# A nanobody on the aromatic face of a peptidoglycan-binding protein

The surface covered by this binder joined helices to the loops beside them. Tyrosine, tryptophan and phenylalanine gave it broad aromatic patches, an arginine and an aspartate gave it charge, and a short run of glycine and alanine lay at one edge. It belonged to a peptidoglycan-binding protein from Streptomyces, of which the sequence below may be a single domain; proteins of this family attach to the bacterial cell wall. The binder was a nanobody, a single antibody domain that meets its target mainly through three loops, CDR1, CDR2 and CDR3.

Every structure and every effect on binding described here was computed, by scoring the interfaces of predicted models, and none was measured.

Target sequence: MDLKKIAGAAVTAAMLAGLTTVATATNASAANNCFGYWYANSDLAPHTYWVPNHNLSYDPSNEDDCVIVLQQELNQAYGAGLATDGYFGRQTLNWVNRFQGDFHCAGGVDGIVGPNTFSCLDWATGNHQGV

Starting nanobody, the first baseline: QVQLVESGGGVVQPGRSLRLSCAASGSTSNIVIMGWYRQAPGKQRELVASITVRYGRTNYADSVKGRFTISRDNSKNTMYLQMNSLKPEDTAVYYCYAVAVETDSSGTKSTADYWGQGTQVTVSS

The predicted pose of the binder on its target:
Amino acid sequence: MDLKKIAGAAVTAAMLAGLTTVATATNASAANNCFGYWYANSDLAPHTYWVPNHNLSYDPSNEDDCVIVLQQELNQAYGAGLATDGYFGRQTLNWVNRFQGDFHCAGGVDGIVGPNTFSCLDWATGNHQGV
Amino acid sequence: QVQLVESGGGVVQPGRSLRLSCAASGSTSNIVIMGWYRQAPGKQRELVASITVRYGRTNYADSVKGRFTISRDNSKNTMYLQMNSLKPEDTAVYYCYAVAVETDSSGTKSTADYWGQGTQVTVSS
């Protein structure tokens, strides 16, 4: 099972329990407290994608394990070279704005990673796709 | 530095097809997204379609979904837009574009946008 699918909505408890895979151990350990659900972005029908259960936005002082997943996916999409440290700083914000401008399915440029932006990034990178 | 050259525009009747091509040259290894924008007279330039280089994911404007198909060949130097079931509202100058990721001397990465000169598509009876 893809580690990112373990983080999906069907696995609220399984996210906490299934977080020891070696292939992504650094990233999986760093993202252990990121919970989410399967979301249907109308631009990506018929597929659903896993998204965090809260919006992610500029907050350079507070770590968020879901921001680690965001940073990993921005690195996958662009080769952005972001530190995957869970701090939504200026560099993370700049790449979010860029992604939102590049992809219609992200729902517009506002620097806030809600379900549309996150599911669009999942789709763009081939991650967290549901049934 | 990336150079983009479009071809394949022309005049066609409604319901017909055209295929646009975009040849990329120069520093193409840094390209992460390629796509097509269009601009009709008196309107703002709008996204038509894009494709990611690494994962081949395609993104379409609602107005062209199901009619247009973007693709890239294995050489990574040429992108295509197959435009089927053309309508008069598809009349515009079509621009190829590419997004490249560039690294500064400190290792900081950012994007650069590159545009072609445009090719005219006219759909009229």

Residues are numbered sequentially along each chain. In the starting model, CDR1 residues V32 and I33 lay against target Y78, and I33 also reached D102 and F103. In CDR2, T52 and N59 touched F103, Y55 covered Q76 and T125, and the side chains of R54 and R57 hydrogen-bonded to the backbone of Q76 and W123. In CDR3, V101 sat on Y78 and W95, K109 rested on A80, and T111 and D113 engaged R98.

## The alanine edge and the CDR2 face

The first variant carried one replacement in CDR3, K109W. It ranked far worse than the baseline in the predictions. K109 had rested on A80, in the glycine and alanine stretch of the target, whereas the model with W109 could not be placed with confidence. The large, rigid indole was probably harder to accommodate there than lysine's slim, flexible chain.

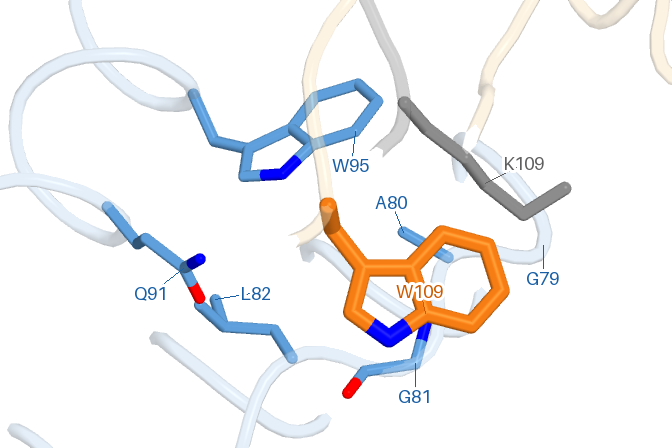
Close-up of K109W, with the old side chain in gray, the new one in orange and target residues including A80, Q91 and W95 in blue. Throughout, dashed lines are the polar contacts of just the one model drawn; the text counts only contacts that most of the models share.

The next variant paired two CDR2 replacements, T52R and T58V. It was computed to be strongly unfavorable, and the baseline stayed as it was. T52 had touched F103 and T58 had only grazed W123; with both changed, no reliable interface remained. Arginine is much larger than threonine and carries a charge, which may have disturbed the contact with F103, but the pair was not separated.

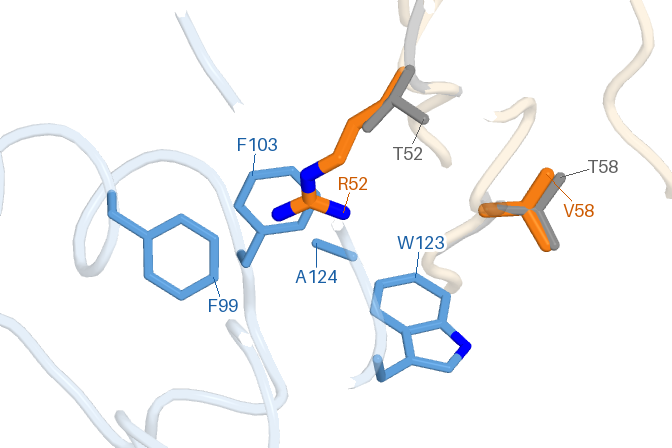
Close-up of T52R and T58V laid onto the earlier design's pose, with target residues F99, F103, W123 and A124.

Y55P in CDR2 was then combined with T108F in CDR3. This variant scored below the baseline. Y55 had covered Q76 and T125, while T108 had made only slight contact with Q91, and neither new side chain had a dependable position in the model. Proline is short and rigid, so P55 may have covered the target poorly, though F108 could have contributed too.

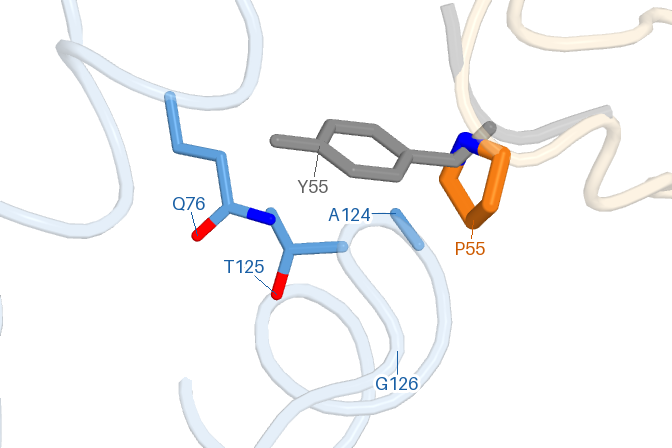
Close-up of Y55P, with target residues Q76, A124, T125 and G126.

Another pair joined N59S in CDR2 to V101D in CDR3. It ranked far worse than the baseline. N59 had met F103, and V101 had sat on Y78 and W95; the predicted interface did not survive the two changes. A likely contributor was D101, which put a negative charge where a nonpolar side chain had faced two aromatic residues.

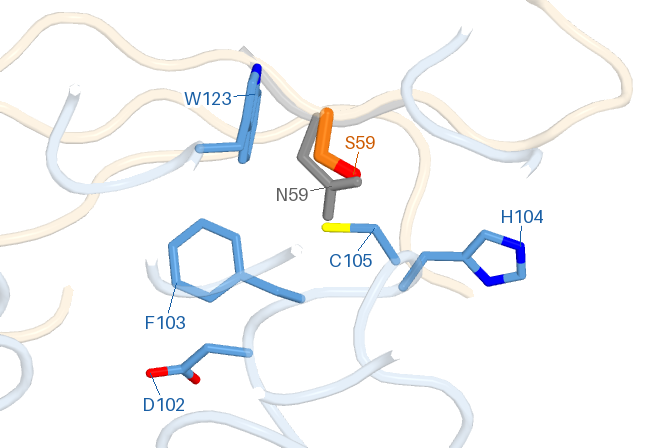
Close-up of N59S laid onto the earlier design's pose, with target residues including F103, H104 and W123.

## CDR1 beside Y78, and the CDR3 flank

V32F in CDR1 came together with K109T in CDR3. The variant was computed to be far less favorable than the baseline, which was kept. V32 had packed against Y78 and K109 against A80, and confidence in both contacts was lost. T109 is much shorter than lysine and may not have reached A80, while F32 is bulkier than valine; the result does not say which mattered more.

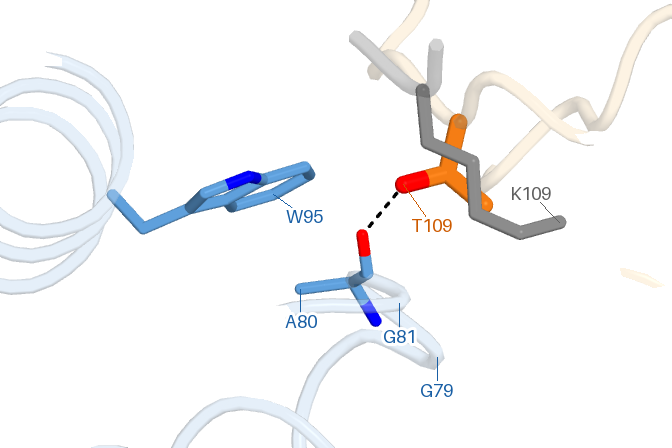
Close-up of K109T, with target residues G79, A80, G81 and W95.

Two conservative replacements followed, I33L in CDR1 and V99I in CDR3. Together they ranked worse than the baseline. I33 had touched Y78, D102 and F103, and V99 had lain on R98. Both new side chains were as nonpolar as the old ones, yet the model gave no trustworthy pose, and the contacts do not explain why.

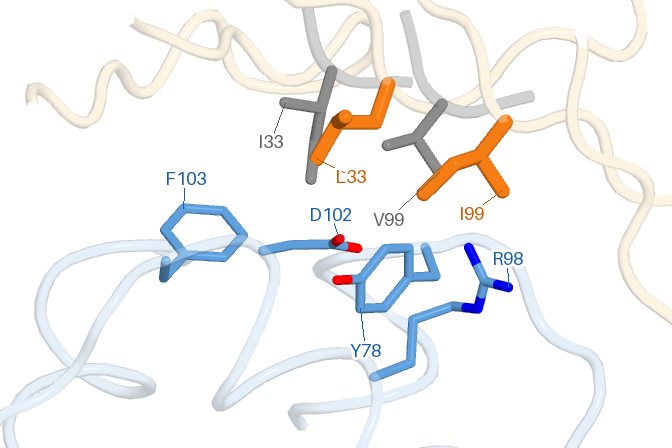
Close-up of I33L and V99I, with target residues Y78, R98, D102 and F103.

V99W and T111D, both in CDR3, made up the next variant. It scored far below the baseline. V99 had lain on R98, and T111 had touched W95 and R98 while hydrogen-bonding to R98. An aspartate near an arginine might look attractive, but the model lost its confident placement. The bulk of W99 may have outweighed any gain in charge pairing, although the two effects cannot be told apart.

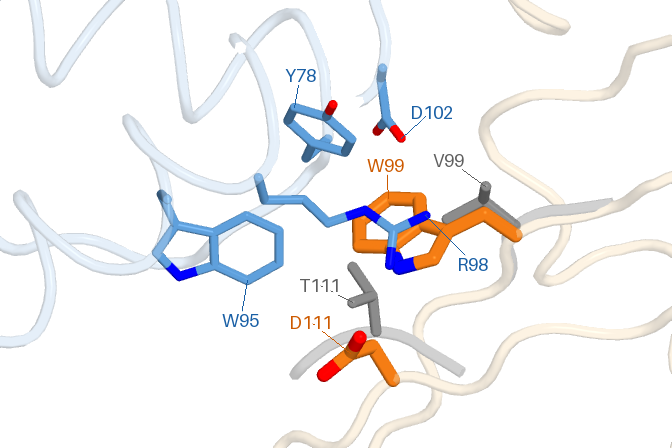
Close-up of T111D and V99W laid onto the earlier design's pose, with target residues Y78, W95, R98 and D102.

K109P returned to the CDR3 residue beside A80, this time as a single replacement. It was predicted to be unfavorable, and the baseline did not change. The lysine's contact with A80 had no reliable counterpart in the new model. Proline's short, rigid ring probably could not replace the reach of the lysine chain.

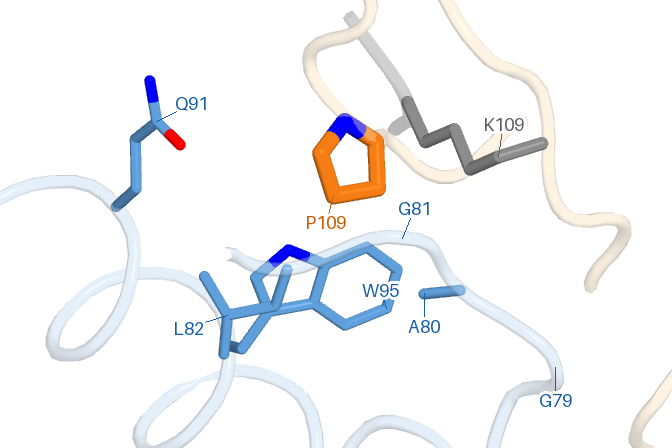
Close-up of K109P, with target residues including A80, Q91 and W95.

## The CDR2 arginine and its neighbors

V32W in CDR1 was tried with R57V in CDR2. The pair ranked far worse than the baseline. V32 had covered Y78; R57 had rested on W123 and A124 and hydrogen-bonded to the backbone of W123. Valine's side chain cannot form a hydrogen bond, so that link was necessarily lost, but the large W32 may also have played a part.

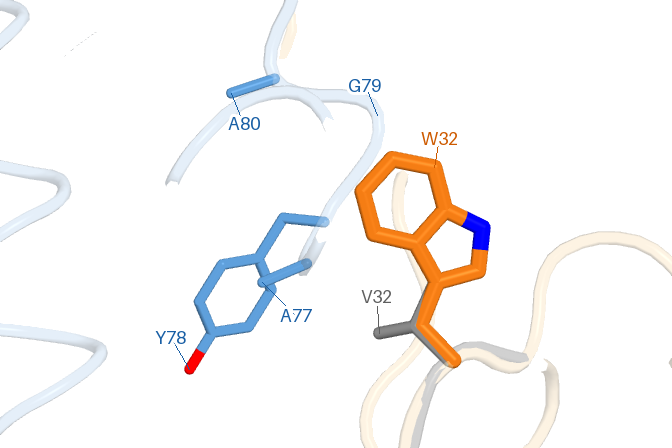
Close-up of V32W laid onto the earlier design's pose, with target residues A77, Y78, G79 and A80.

Y55D was tested alone in CDR2. It scored below the baseline, which remained in place. Y55's broad contact with Q76 and T125 gave way to a model without a confident arrangement. Aspartate is small and charged, and so probably a poor substitute for a side chain that covers the surface.

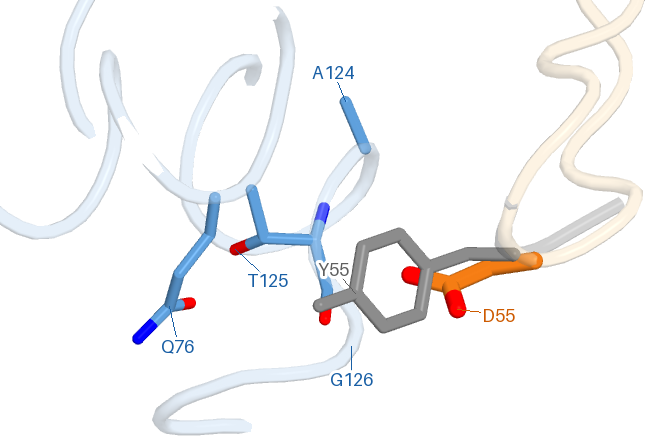
Close-up of Y55D laid onto the earlier design's pose, with target residues Q76, A124, T125 and G126.

R57D, also alone, was computed to be far worse than the baseline. Here the change at this position was isolated: the arginine's packing on W123 and A124 and its hydrogen bond to the W123 backbone were no longer confidently modeled. Aspartate is shorter and reverses the charge, and either difference could account for the loss.

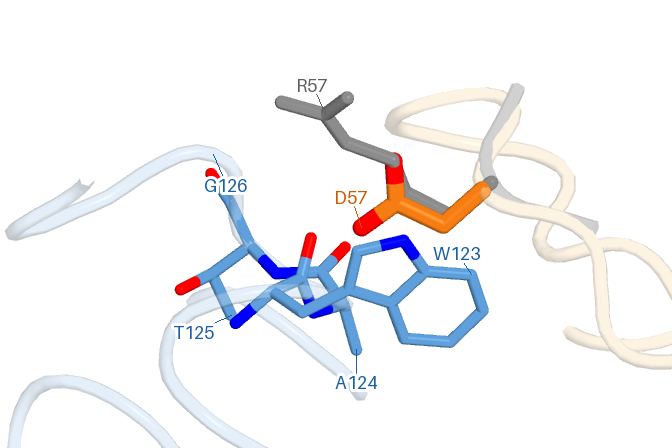
Close-up of R57D laid onto the earlier design's pose, with target residues W123, A124, T125 and G126.

## Around F103, H104 and R98

N59Y replaced a CDR2 asparagine with tyrosine. It ranked far better in the predictions and became the new baseline. N59 had touched F103, whereas Y59 lay against H104. Framework residue L47 also came to rest on H104, and the side chain of Y55 gained a hydrogen bond to the T125 backbone. The larger aromatic side chain probably offered more surface for contact.

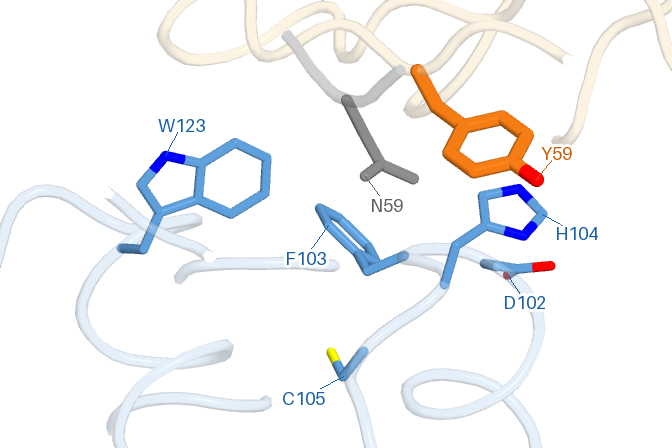
Close-up of N59Y, with target residues including F103, H104 and W123.

T111V in CDR3 was then made on the Y59 baseline. It scored above that baseline and was carried forward. T111 had touched Y78, W95 and R98 and hydrogen-bonded to R98; V111 kept the contacts with W95 and R98 but gave up the hydrogen bond, while V99 gained contact with D102. A nonpolar side chain may simply suit the aromatic W95 better.

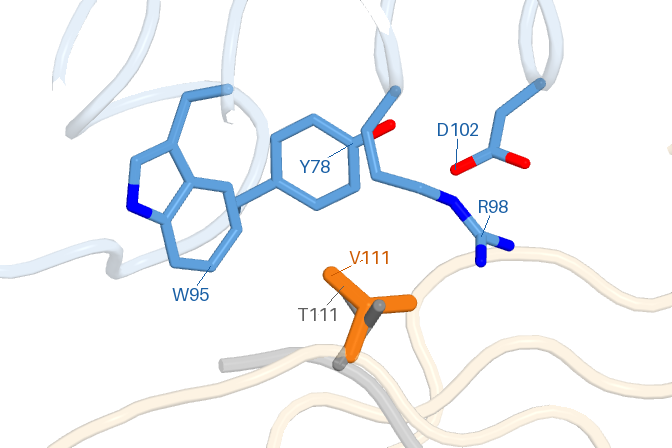
Close-up of T111V, with target residues Y78, W95, R98 and D102.

Two CDR2 replacements came next, Y55L and Y59Q. The pair was computed to be favorable, and both were carried forward. L55 still covered T125. Q59 kept touching H104, added W123, and hydrogen-bonded to the F103 backbone. R54 switched its hydrogen bond from the Q76 backbone to that of T125, and V101 lost W95. Glutamine's polar side chain probably helped through its new hydrogen bond, but the share of each replacement is unknown.

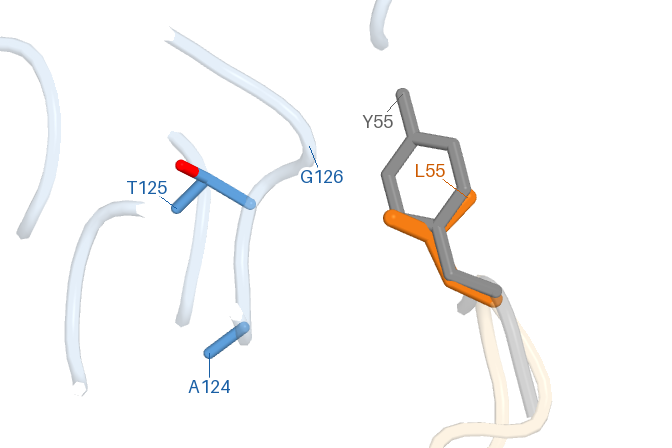
Close-up of Y55L, with target residues A124, T125 and G126.

## The edge of CDR3 and the CDR1 valine

T108D changed a CDR3 residue at the margin of the interface. It ranked level with the baseline, which was left as it was. Neither T108 nor D108 had a steady contact with the target, and this probably explains why even a new charge made so little difference.

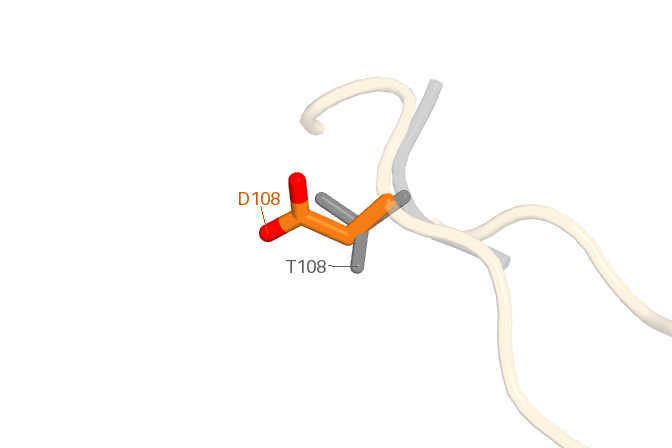
Close-up of T108D, with no target residue near enough to be drawn.

Y97Q and V99P, both in CDR3, were combined. The variant ranked better than the baseline, and both replacements were kept. Y97 had only brushed D102, and Q97 made no steady contact; P99 stayed against D102, as V99 had been. Elsewhere V32 gained F103, T52 gained W123, and Q59 lost H104. Those shifts may account for the gain, but the contacts do not show which replacement brought them about.

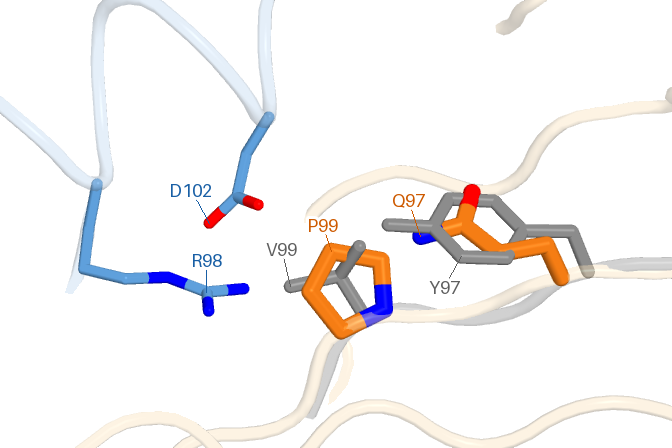
Close-up of V99P and Y97Q, with target residues R98 and D102.

V32G stripped the side chain from the CDR1 valine. It was predicted to be far less favorable, and the baseline was retained. V32 had covered Y78 and F103, and glycine has no side chain to do so. As a single replacement, it tied the predicted loss to this position.

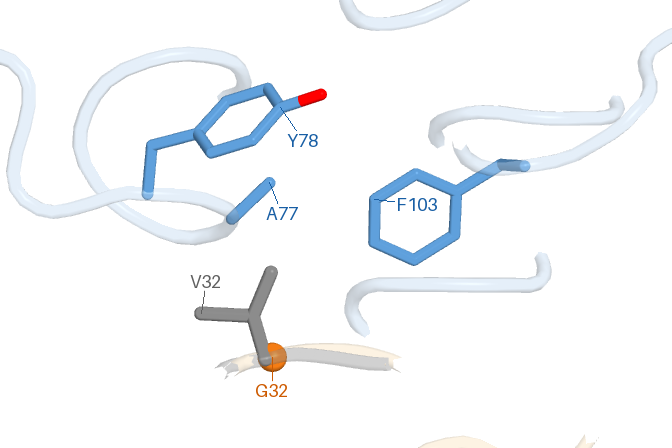
Close-up of V32G laid onto the earlier design's pose, with target residues A77, Y78 and F103.

The best design overall was therefore the baseline carrying Y55L, N59Q, Y97Q, V99P and T111V relative to the start, and it ranked far better than the starting nanobody in the predictions.

Final nanobody: QVQLVESGGGVVQPGRSLRLSCAASGSTSNIVIMGWYRQAPGKQRELVASITVRLGRTQYADSVKGRFTISRDNSKNTMYLQMNSLKPEDTAVYYCQAPAVETDSSGTKSVADYWGQGTQVTVSS

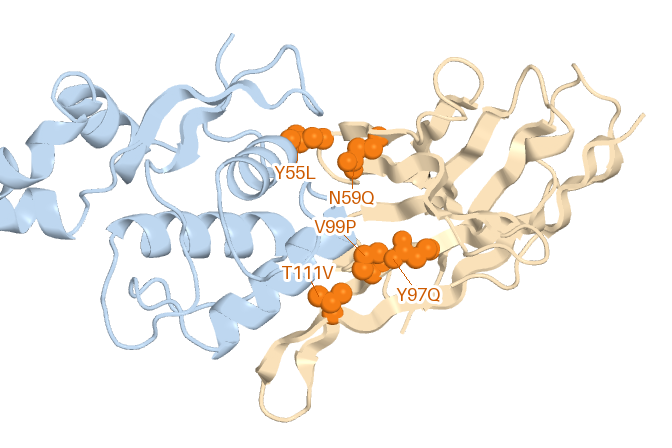
The whole final complex, with the target in pale blue, the binder in pale orange and the side chains that differ from the start as orange spheres.

## What this target wants from a binder

The predictions favor a medium-sized nonpolar residue at position 32, against target Y78 and F103. Glycine alone was strongly unfavorable there, and the larger F32 and W32 appeared only in unfavorable pairs. Nonpolar V111 suits the neighborhood of W95 and R98, and V101 the face of Y78; aspartate at either position came only in unfavorable pairs.

In CDR2, R57 is best kept for its hydrogen bond to the W123 backbone. Position 59 favors a side chain with reach, such as tyrosine or glutamine, and position 55 one that covers T125, such as tyrosine or leucine, rather than aspartate or, less certainly, proline. K109 should stay beside A80, since tryptophan and proline were each unfavorable alone and threonine was so in a pair.

At position 99, proline was accepted alongside Y97Q, while isoleucine and tryptophan occurred only in unfavorable pairs. D113, which formed a salt bridge with R98 in the final model, was never varied; keeping it is sensible, but its importance remains untested.